Designing a nanobody against a glycosyltransferase

The surface this nanobody covers on its target, a glycosyltransferase or possibly one domain of it, consists of a β-strand, two helices and the loops nearby. Much of it is hydrophobic, with charged residues around the rim. All structures and binding effects here come from computation, not experiment.

Target sequence: MKVSIVVPCFNEEKTVPLFFDEVEKFKGAHEFEYLFIDDGSKDGTLAAIKKLAAAYPYVRFVSFSRNFGKEAALYAGLQASTGDLVTVMDVDLQDPPELLPEMINR

Starting nanobody: QVQLVESGGGLVQAGGSLRLACIASGRINIINAIAWFRQAPGKEREFVAAISWISGSTYYGESVKGRFTISRDNAKNTVYLQMNRLKPEDTAVYFCAANVYLSSSYGDEDKYLFWGQGTQVTVSS

In silico complex, binder last:
Amino acid sequence: MKVSIVVPCFNEEKTVPLFFDEVEKFKGAHEFEYLFIDDGSKDGTLAAIKKLAAAYPYVRFVSFSRNFGKEAALYAGLQASTGDLVTVMDVDLQDPPELLPEMINR
Amino acid sequence: QVQLVESGGGLVQAGGSLRLACIASGRINIINAIAWFRQAPGKEREFVAAISWISGSTYYGESVKGRFTISRDNAKNTVYLQMNRLKPEDTAVYFCAANVYLSSSYGDEDKYLFWGQGTQVTVSS
């Protein structure tokens, strides 16, 4: 089963790699597709995303030329997603990744 | 990507009942929960009830607990809100909304990306 995880990002350069490392722990035998949406960040967020995408073929991204807001980022990520299941997670892990196994088993 | 259409609103006397329906269409696989919110004139939008698409669990705002029941018909992609023992204070526009986040906090309006147009419920004394 393929799970798409849409992650809107704005000025989150330190948080992006931490998010990836934490969520990867819940992958198990399933296929993940990460869709990081850089909403016109001014810091190293896009560089951090690109580093992950270069290392992991299942990490994809969209980068906006300027900040268009979280809603626009979510629409873009949802539209680009290809998973059998799709969910949004904030990059700061306010949504606990422990919920991923429960979503997948439904 | 997701369209939500409410129905079932109307005028009802205090103590009466109404059943609202929310029909979801489009890309259903991105929905993680459906909720009802309501907004009375001059008030902020208030959480009413939610049902998880993931677990089937239901959640209620304090002011409606024990009187309202949220349920889901998976075959029709429809969520119902059964409203019993209605009070004049329940008068509001009722909106259904779809949550796309992986979340256990169903009362947070900011987690709802898709919204219906709303249906008016008026409870007369």

Residues are numbered sequentially along each chain, not by an antibody scheme. At the start, the binder's CDR3 loop pairs with the target strand at V88 and reaches both helices. CDR1 lies by target L78, S81, V86 and T87, and CDR2 by E102, M103 and R106. Each mutant is made from, and compared with, the best design so far, called the baseline.

1. Mutant I30Q/G56D versus the baseline: binding is predicted to be better. In CDR1, Q30 rests against target L78 and V86 as isoleucine did, while position 56 in CDR2 makes no lasting contact in either form. These contacts do not explain the gain. Both changes enter the baseline.

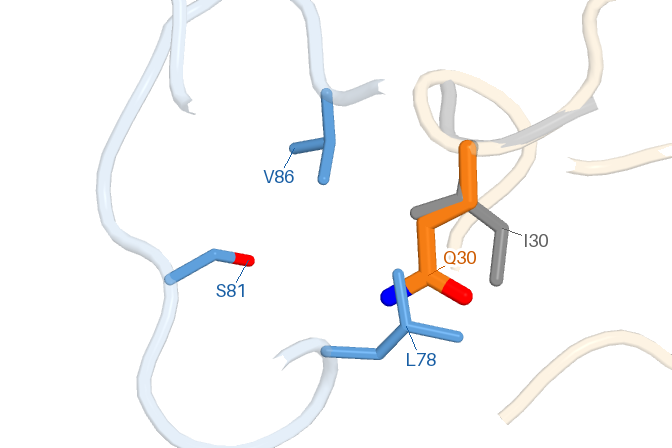
I30Q beside target L78, S81 and V86, with the old side chain gray, the new one orange and target residues blue. Only one of the repeated predictions is pictured each time, with dashes for its possible hydrogen bonds; the description keeps to bonds found in a majority of the models.

2. The mutant assessed here is Q30Y/S55A/L102N, and its predicted binding is weaker than the baseline's. L102 in CDR3 sits among target T87, M89, L99, L100 and M103. Asparagine keeps the backbone hydrogen bonds but loses M89 and M103, and a polar amide probably suits this greasy pocket poorly. Y30 adds a hydrogen bond to the target's L78 backbone as binder R27 loses its own, and A55 only grazes target E102.

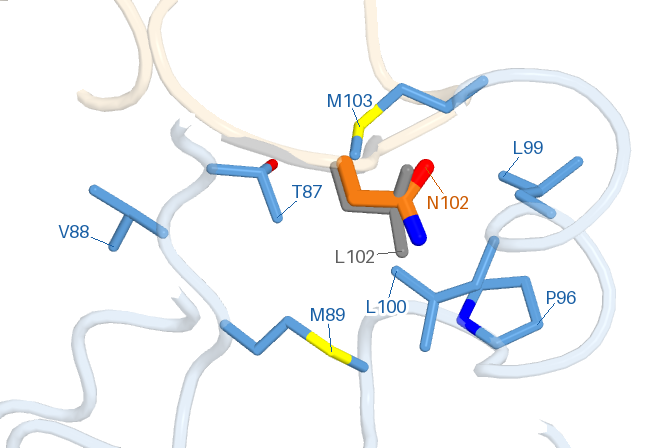
L102N with target T87, V88, M89, P96, L99, L100 and M103.

3. If the binder takes Q30L, Y101R and G107S, the complex is expected to form far less readily. Y101 in CDR3 lies against target L74 and V88. Arginine gains a salt bridge to D90, but gives up L74 and brings positive charge near K70, plausibly a poor trade. L30 keeps the contacts of glutamine, S107 stays off the target, and binder N29 loses hydrogen bonds to G83 and V86.

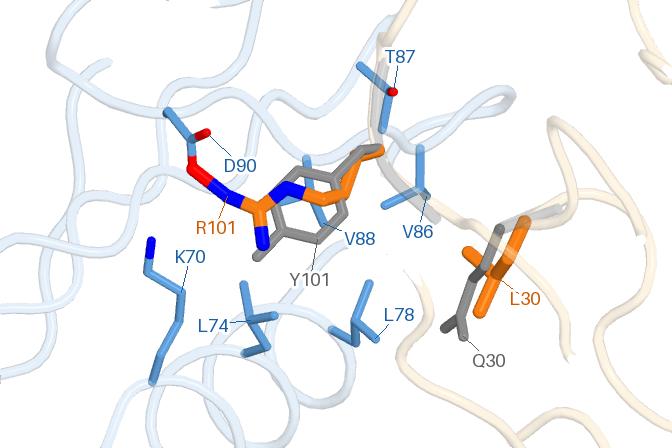
Y101R and Q30L with target K70, L74, L78, V86, T87, V88 and D90.

4. Predicted affinity after R27L and S103R stands below the baseline's. R27 in CDR1 hydrogen-bonds to target S81 and the L78 backbone; leucine has no side-chain donor and loses touch. In CDR3, R103 replaces serine's hydrogen bond to target D95 with a salt bridge and also bonds to Q94. However, binder K111 loses its own bridge to D95 and ends up near target K70, so the new pairing may merely displace an old one.

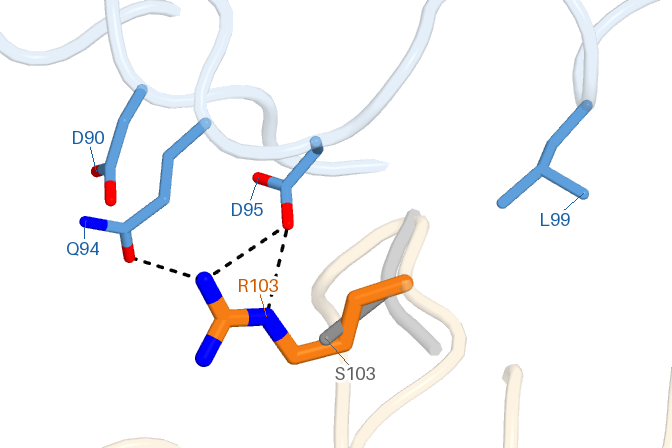
S103R with target D90, Q94, D95 and L99.

5. Mutant Q30E/Y101K versus the baseline: predicted binding is far worse. The model cannot place this binder reliably, so its contacts are unknown. Both changes put charge where the baseline meets hydrophobic target residues, L78 and V86 for position 30 and L74 and V88 for position 101, which may be the difficulty.

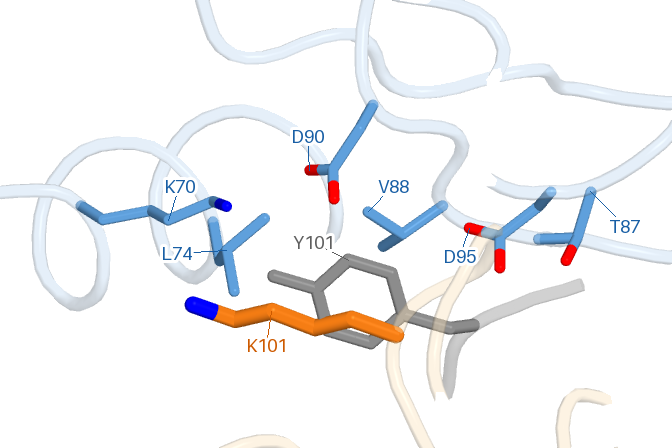
Y101K, laid onto the earlier design's pose, with target K70, L74, T87, V88, D90 and D95.

6. For N29F with Y101R, modelled binding is much weaker than the baseline's. N29 in CDR1 hydrogen-bonds to the backbone of target G83 and D84, and pairs main chain to main chain with V86. Phenylalanine loses all of this, instead leaning on V86 and making a backbone bond to R106. R101 again reaches target D90 while leaving L74 and approaching K70. Either change could be costly.

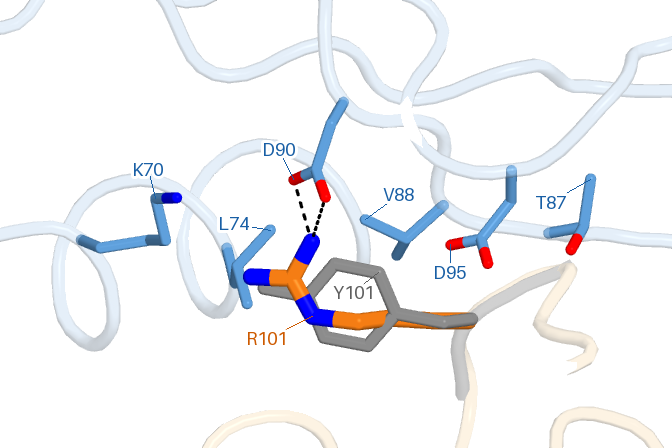
Y101R with target K70, L74, T87, V88, D90 and D95.

7. With N29H and L102F, the complex is predicted to form much less readily. H29 only brushes target G83 and V86, without asparagine's hydrogen bonds. F102 still occupies the hydrophobic pocket and extends to D95, but its backbone pairing with V88 is gone, and neighbouring Y101 leaves target L74 while bonding to D90. The ring may be too bulky to let CDR3 lie properly along the strand.

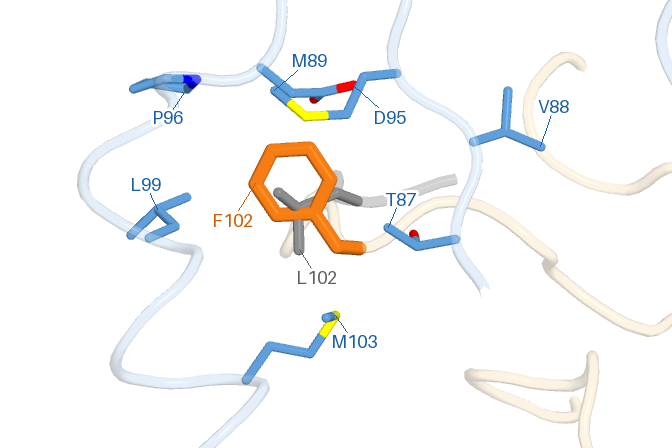
L102F with target T87, V88, M89, D95, P96, L99 and M103.

8. Computed affinity after N32H and S55G stands above the baseline's. In CDR1, H32 keeps asparagine's hydrogen bond to target T87, adds a bond to the V86 backbone, and settles against T87 and M103. A ring that can both hydrogen-bond and cover nonpolar surface seems well suited here. G55 makes no direct contact, though it could affect the shape of CDR2. Both changes are carried forward.

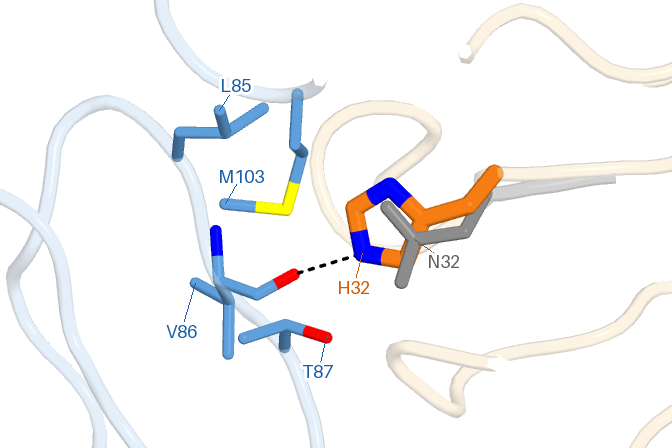
N32H with target L85, V86, T87 and M103.

9. Mutant D56Y/S103A versus the baseline: binding is predicted to be worse. Position 56 stays away from the target with either residue. S103 now only skims target D95 and L99, and alanine, though lacking the hydroxyl, bonds to D95 through its backbone. The contacts offer no clear reason for the decline.

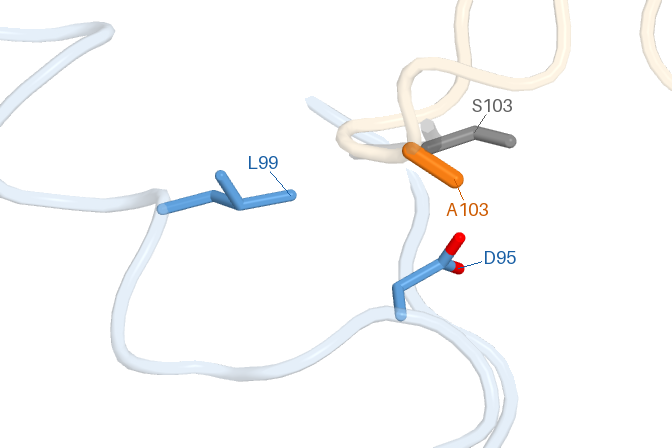
S103A with target D95 and L99.

10. Here the mutant is N29R/V100H, and its predicted binding is weaker than the baseline's. R29 retains the bond to the target's D84 backbone but not those to G83 and V86. In CDR3, H100 still pairs with the V88 backbone, yet loses valine's side-chain contact there and its backbone bond to T87. It moves onto L78, which binder Q30 and F114 vacate, suggesting that a larger residue crowds its neighbours.

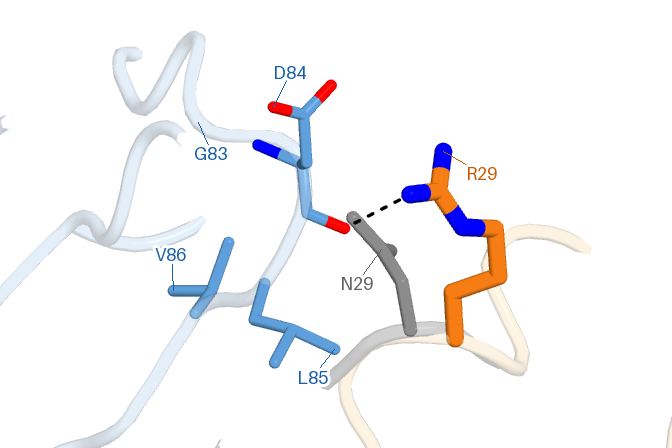
N29R with target G83, D84, L85 and V86.

11. If the binder takes N29F, Y101R and K111Y, the complex is expected to form far less readily. F29 again swaps hydrogen bonds for nonpolar contact with target V86. R101 bridges to D90 but leaves both L74 and V88. In CDR3, uncharged Y111 loses lysine's salt bridges to D90 and D95 and gains nothing. No clash with K70 appears this time, so repulsion alone seems unlikely to explain the poor showing of R101 mutants.

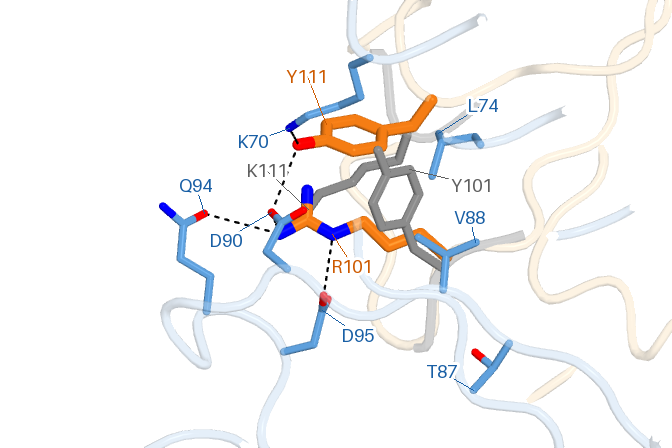
Y101R and K111Y with target K70, L74, T87, V88, D90, Q94 and D95.

12. Predicted affinity after N29Y, I54L and G55A stands far below the baseline's. Y29 lies across target D84, L85 and V86, but without asparagine's bonds to the backbone; broader contact apparently cannot replace them. In CDR2, L54 keeps target M103 and loses E102, while A55 stays clear. Binder K111 also loses its bridge to D95.

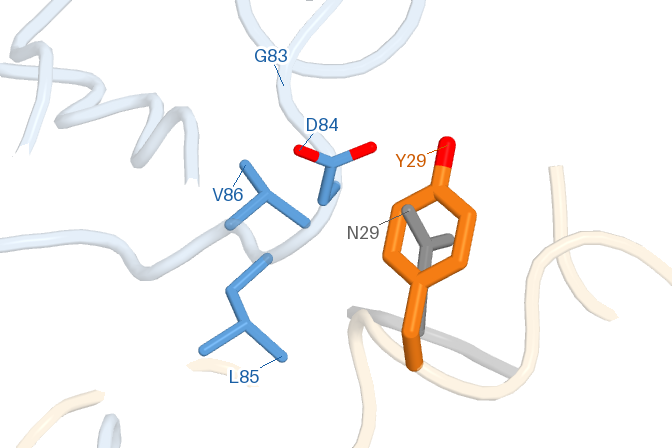
N29Y with target G83, D84, L85 and V86.

13. Mutant V100I/S103N versus the baseline: predicted binding is worse. I100 preserves valine's contacts with target T87 and V88, and N103 sits more closely against D95. Elsewhere in CDR3, K111 loses its bridge to D95 and L113 leaves target L74. Even modest added bulk may therefore shift the loop.

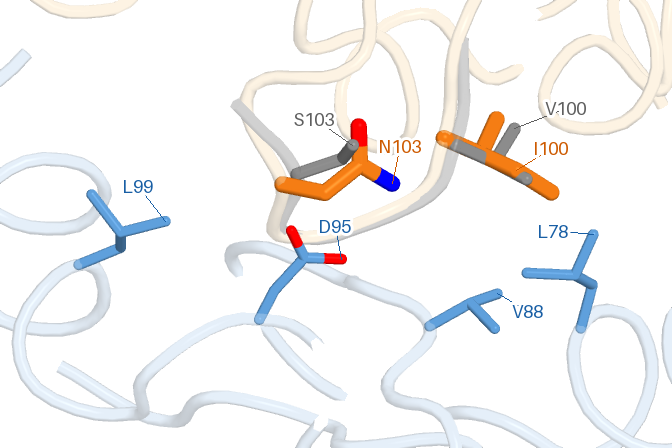
V100I and S103N with target L78, V88, D95 and L99.

14. For N29F with W53D, modelled binding is much weaker than the baseline's. In CDR2, D53 forms a salt bridge with target R106, which tryptophan scarcely reached. F29, though, trades its hydrogen bonds for contact with L78 and V86, and CDR1 rearranges: Q30 takes over the V86 pairing and leaves L78, while H32 loses its V86 bond. That disturbance probably outweighs any benefit from the bridge.

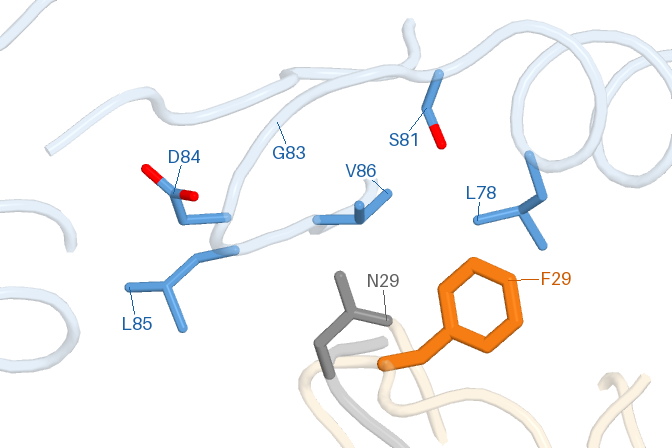
N29F with target L78, S81, G83, D84, L85 and V86.

15. With Y101S and L113Y, the complex is predicted to form far less readily. Serine touches target V88 but is too short to reach L74 and D90 as tyrosine does, and adjacent V100 loosens its hold on the strand. In CDR3, Y113 keeps target E71 and L74 but exchanges leucine's close contact with Y75 for a backbone hydrogen bond. Lost hydrophobic coverage is a likely cause.

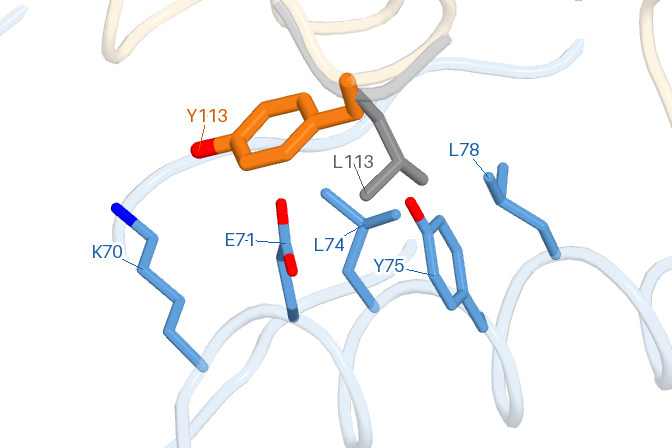
L113Y with target K70, E71, L74, Y75 and L78.

16. Computed affinity after Y101W and F114L stands below the baseline's. W101 still covers target L74 and V88 and hydrogen-bonds to D90, so an aromatic replacement preserves the local contacts. At the end of CDR3, F114 rests on target Y75 and L78, whereas leucine hardly reaches Y75. That loss is the more visible explanation, although the two effects cannot be separated.

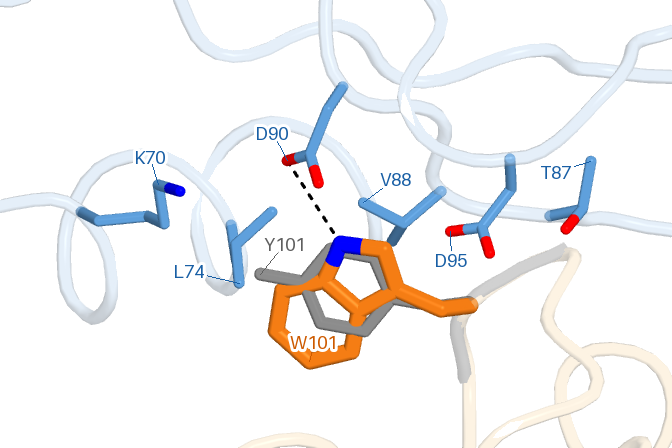
Y101W with target K70, L74, T87, V88, D90 and D95.

17. Mutant N29Y/L102M/S103I versus the baseline: binding is predicted to be far worse. Y29 touches target V86 but lacks asparagine's hydrogen bonds. M102 fills the hydrophobic pocket, yet loses the backbone bonds to T87 and V88. I103 presses against target D95 as binder K111 loses its bridge there. Both CDR1 and CDR3 thus slip from the strand's backbone, which probably accounts for the drop.

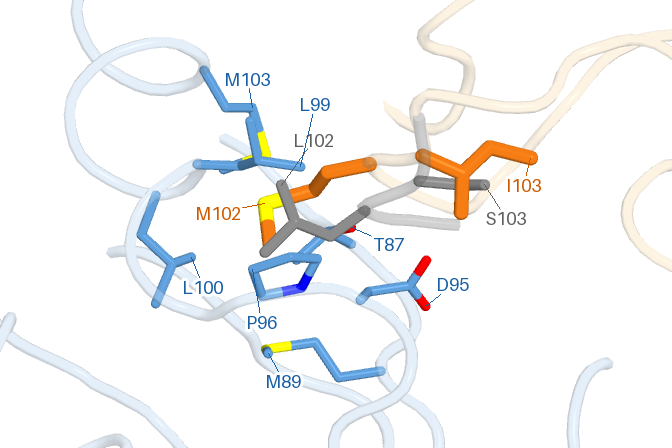
L102M and S103I with target T87, M89, D95, P96, L99, L100 and M103.

18. The mutant assessed here is I28L/N99S/D108S, and its predicted binding is stronger than the baseline's. Position 28 in CDR1 and positions 99 and 108 in CDR3 make no lasting target contact before or after, so any effect is presumably indirect, perhaps through loop shape. Binder V100 gains contact with target L78, L102 with T87, and S103 hydrogen-bonds to D95. Meanwhile H32 loses its T87 bond, K111 its D90 bridge and F114 its L78 contact. These shifts do not clearly explain the gain. All three changes are kept.

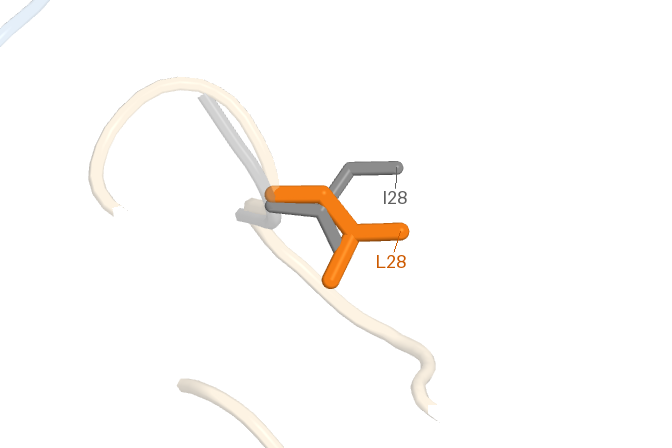
I28L, with no target residue close enough to be drawn.

The best design overall is mutant 18, which carries I28L, I30Q, N32H, S55G, G56D, N99S and D108S. It is predicted to bind far better than the starting nanobody, and its interface is modelled with confidence.

Final sequence: QVQLVESGGGLVQAGGSLRLACIASGRLNQIHAIAWFRQAPGKEREFVAAISWIGDSTYYGESVKGRFTISRDNAKNTVYLQMNRLKPEDTAVYFCAASVYLSSSYGSEDKYLFWGQGTQVTVSS

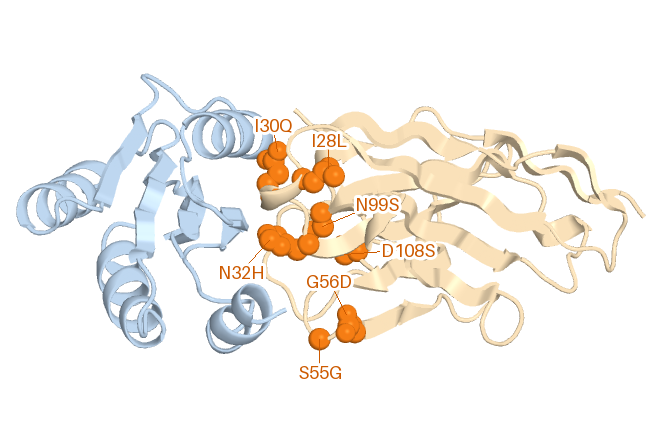
The final complex, with the target pale blue, the binder pale orange and side chains that differ from the start as orange spheres.

What does this target want? Every mutant combines changes, so preferences at single positions are inferences. The predictions favor a binder that hydrogen-bonds to the backbone of the target strand and its preceding loop: N29 to G83, D84 and V86, and V100 and L102 to V88. They favor a compact hydrophobic residue at binder position 100, leucine at 102 for the pocket of M89, L99, L100 and M103, and an aromatic ring at 101 over L74 and V88. Binder L113 and F114 cover the helix around Y75, Q30 lies on L78 and V86, and H32 and I54 meet M103. At the rim, the predictions favor R27 bonding to target L78 and S81, and a small serine at 103 beside D95, leaving room for the salt bridge from K111.

They disfavor replacing N29 with a ring or a long side chain, putting positive charge or a small residue at 101, making 102 polar or bulkier, and enlarging 100 or 103. Above all, they disfavor buying a new salt bridge or nonpolar contact at the cost of the backbone hydrogen bonds along the strand.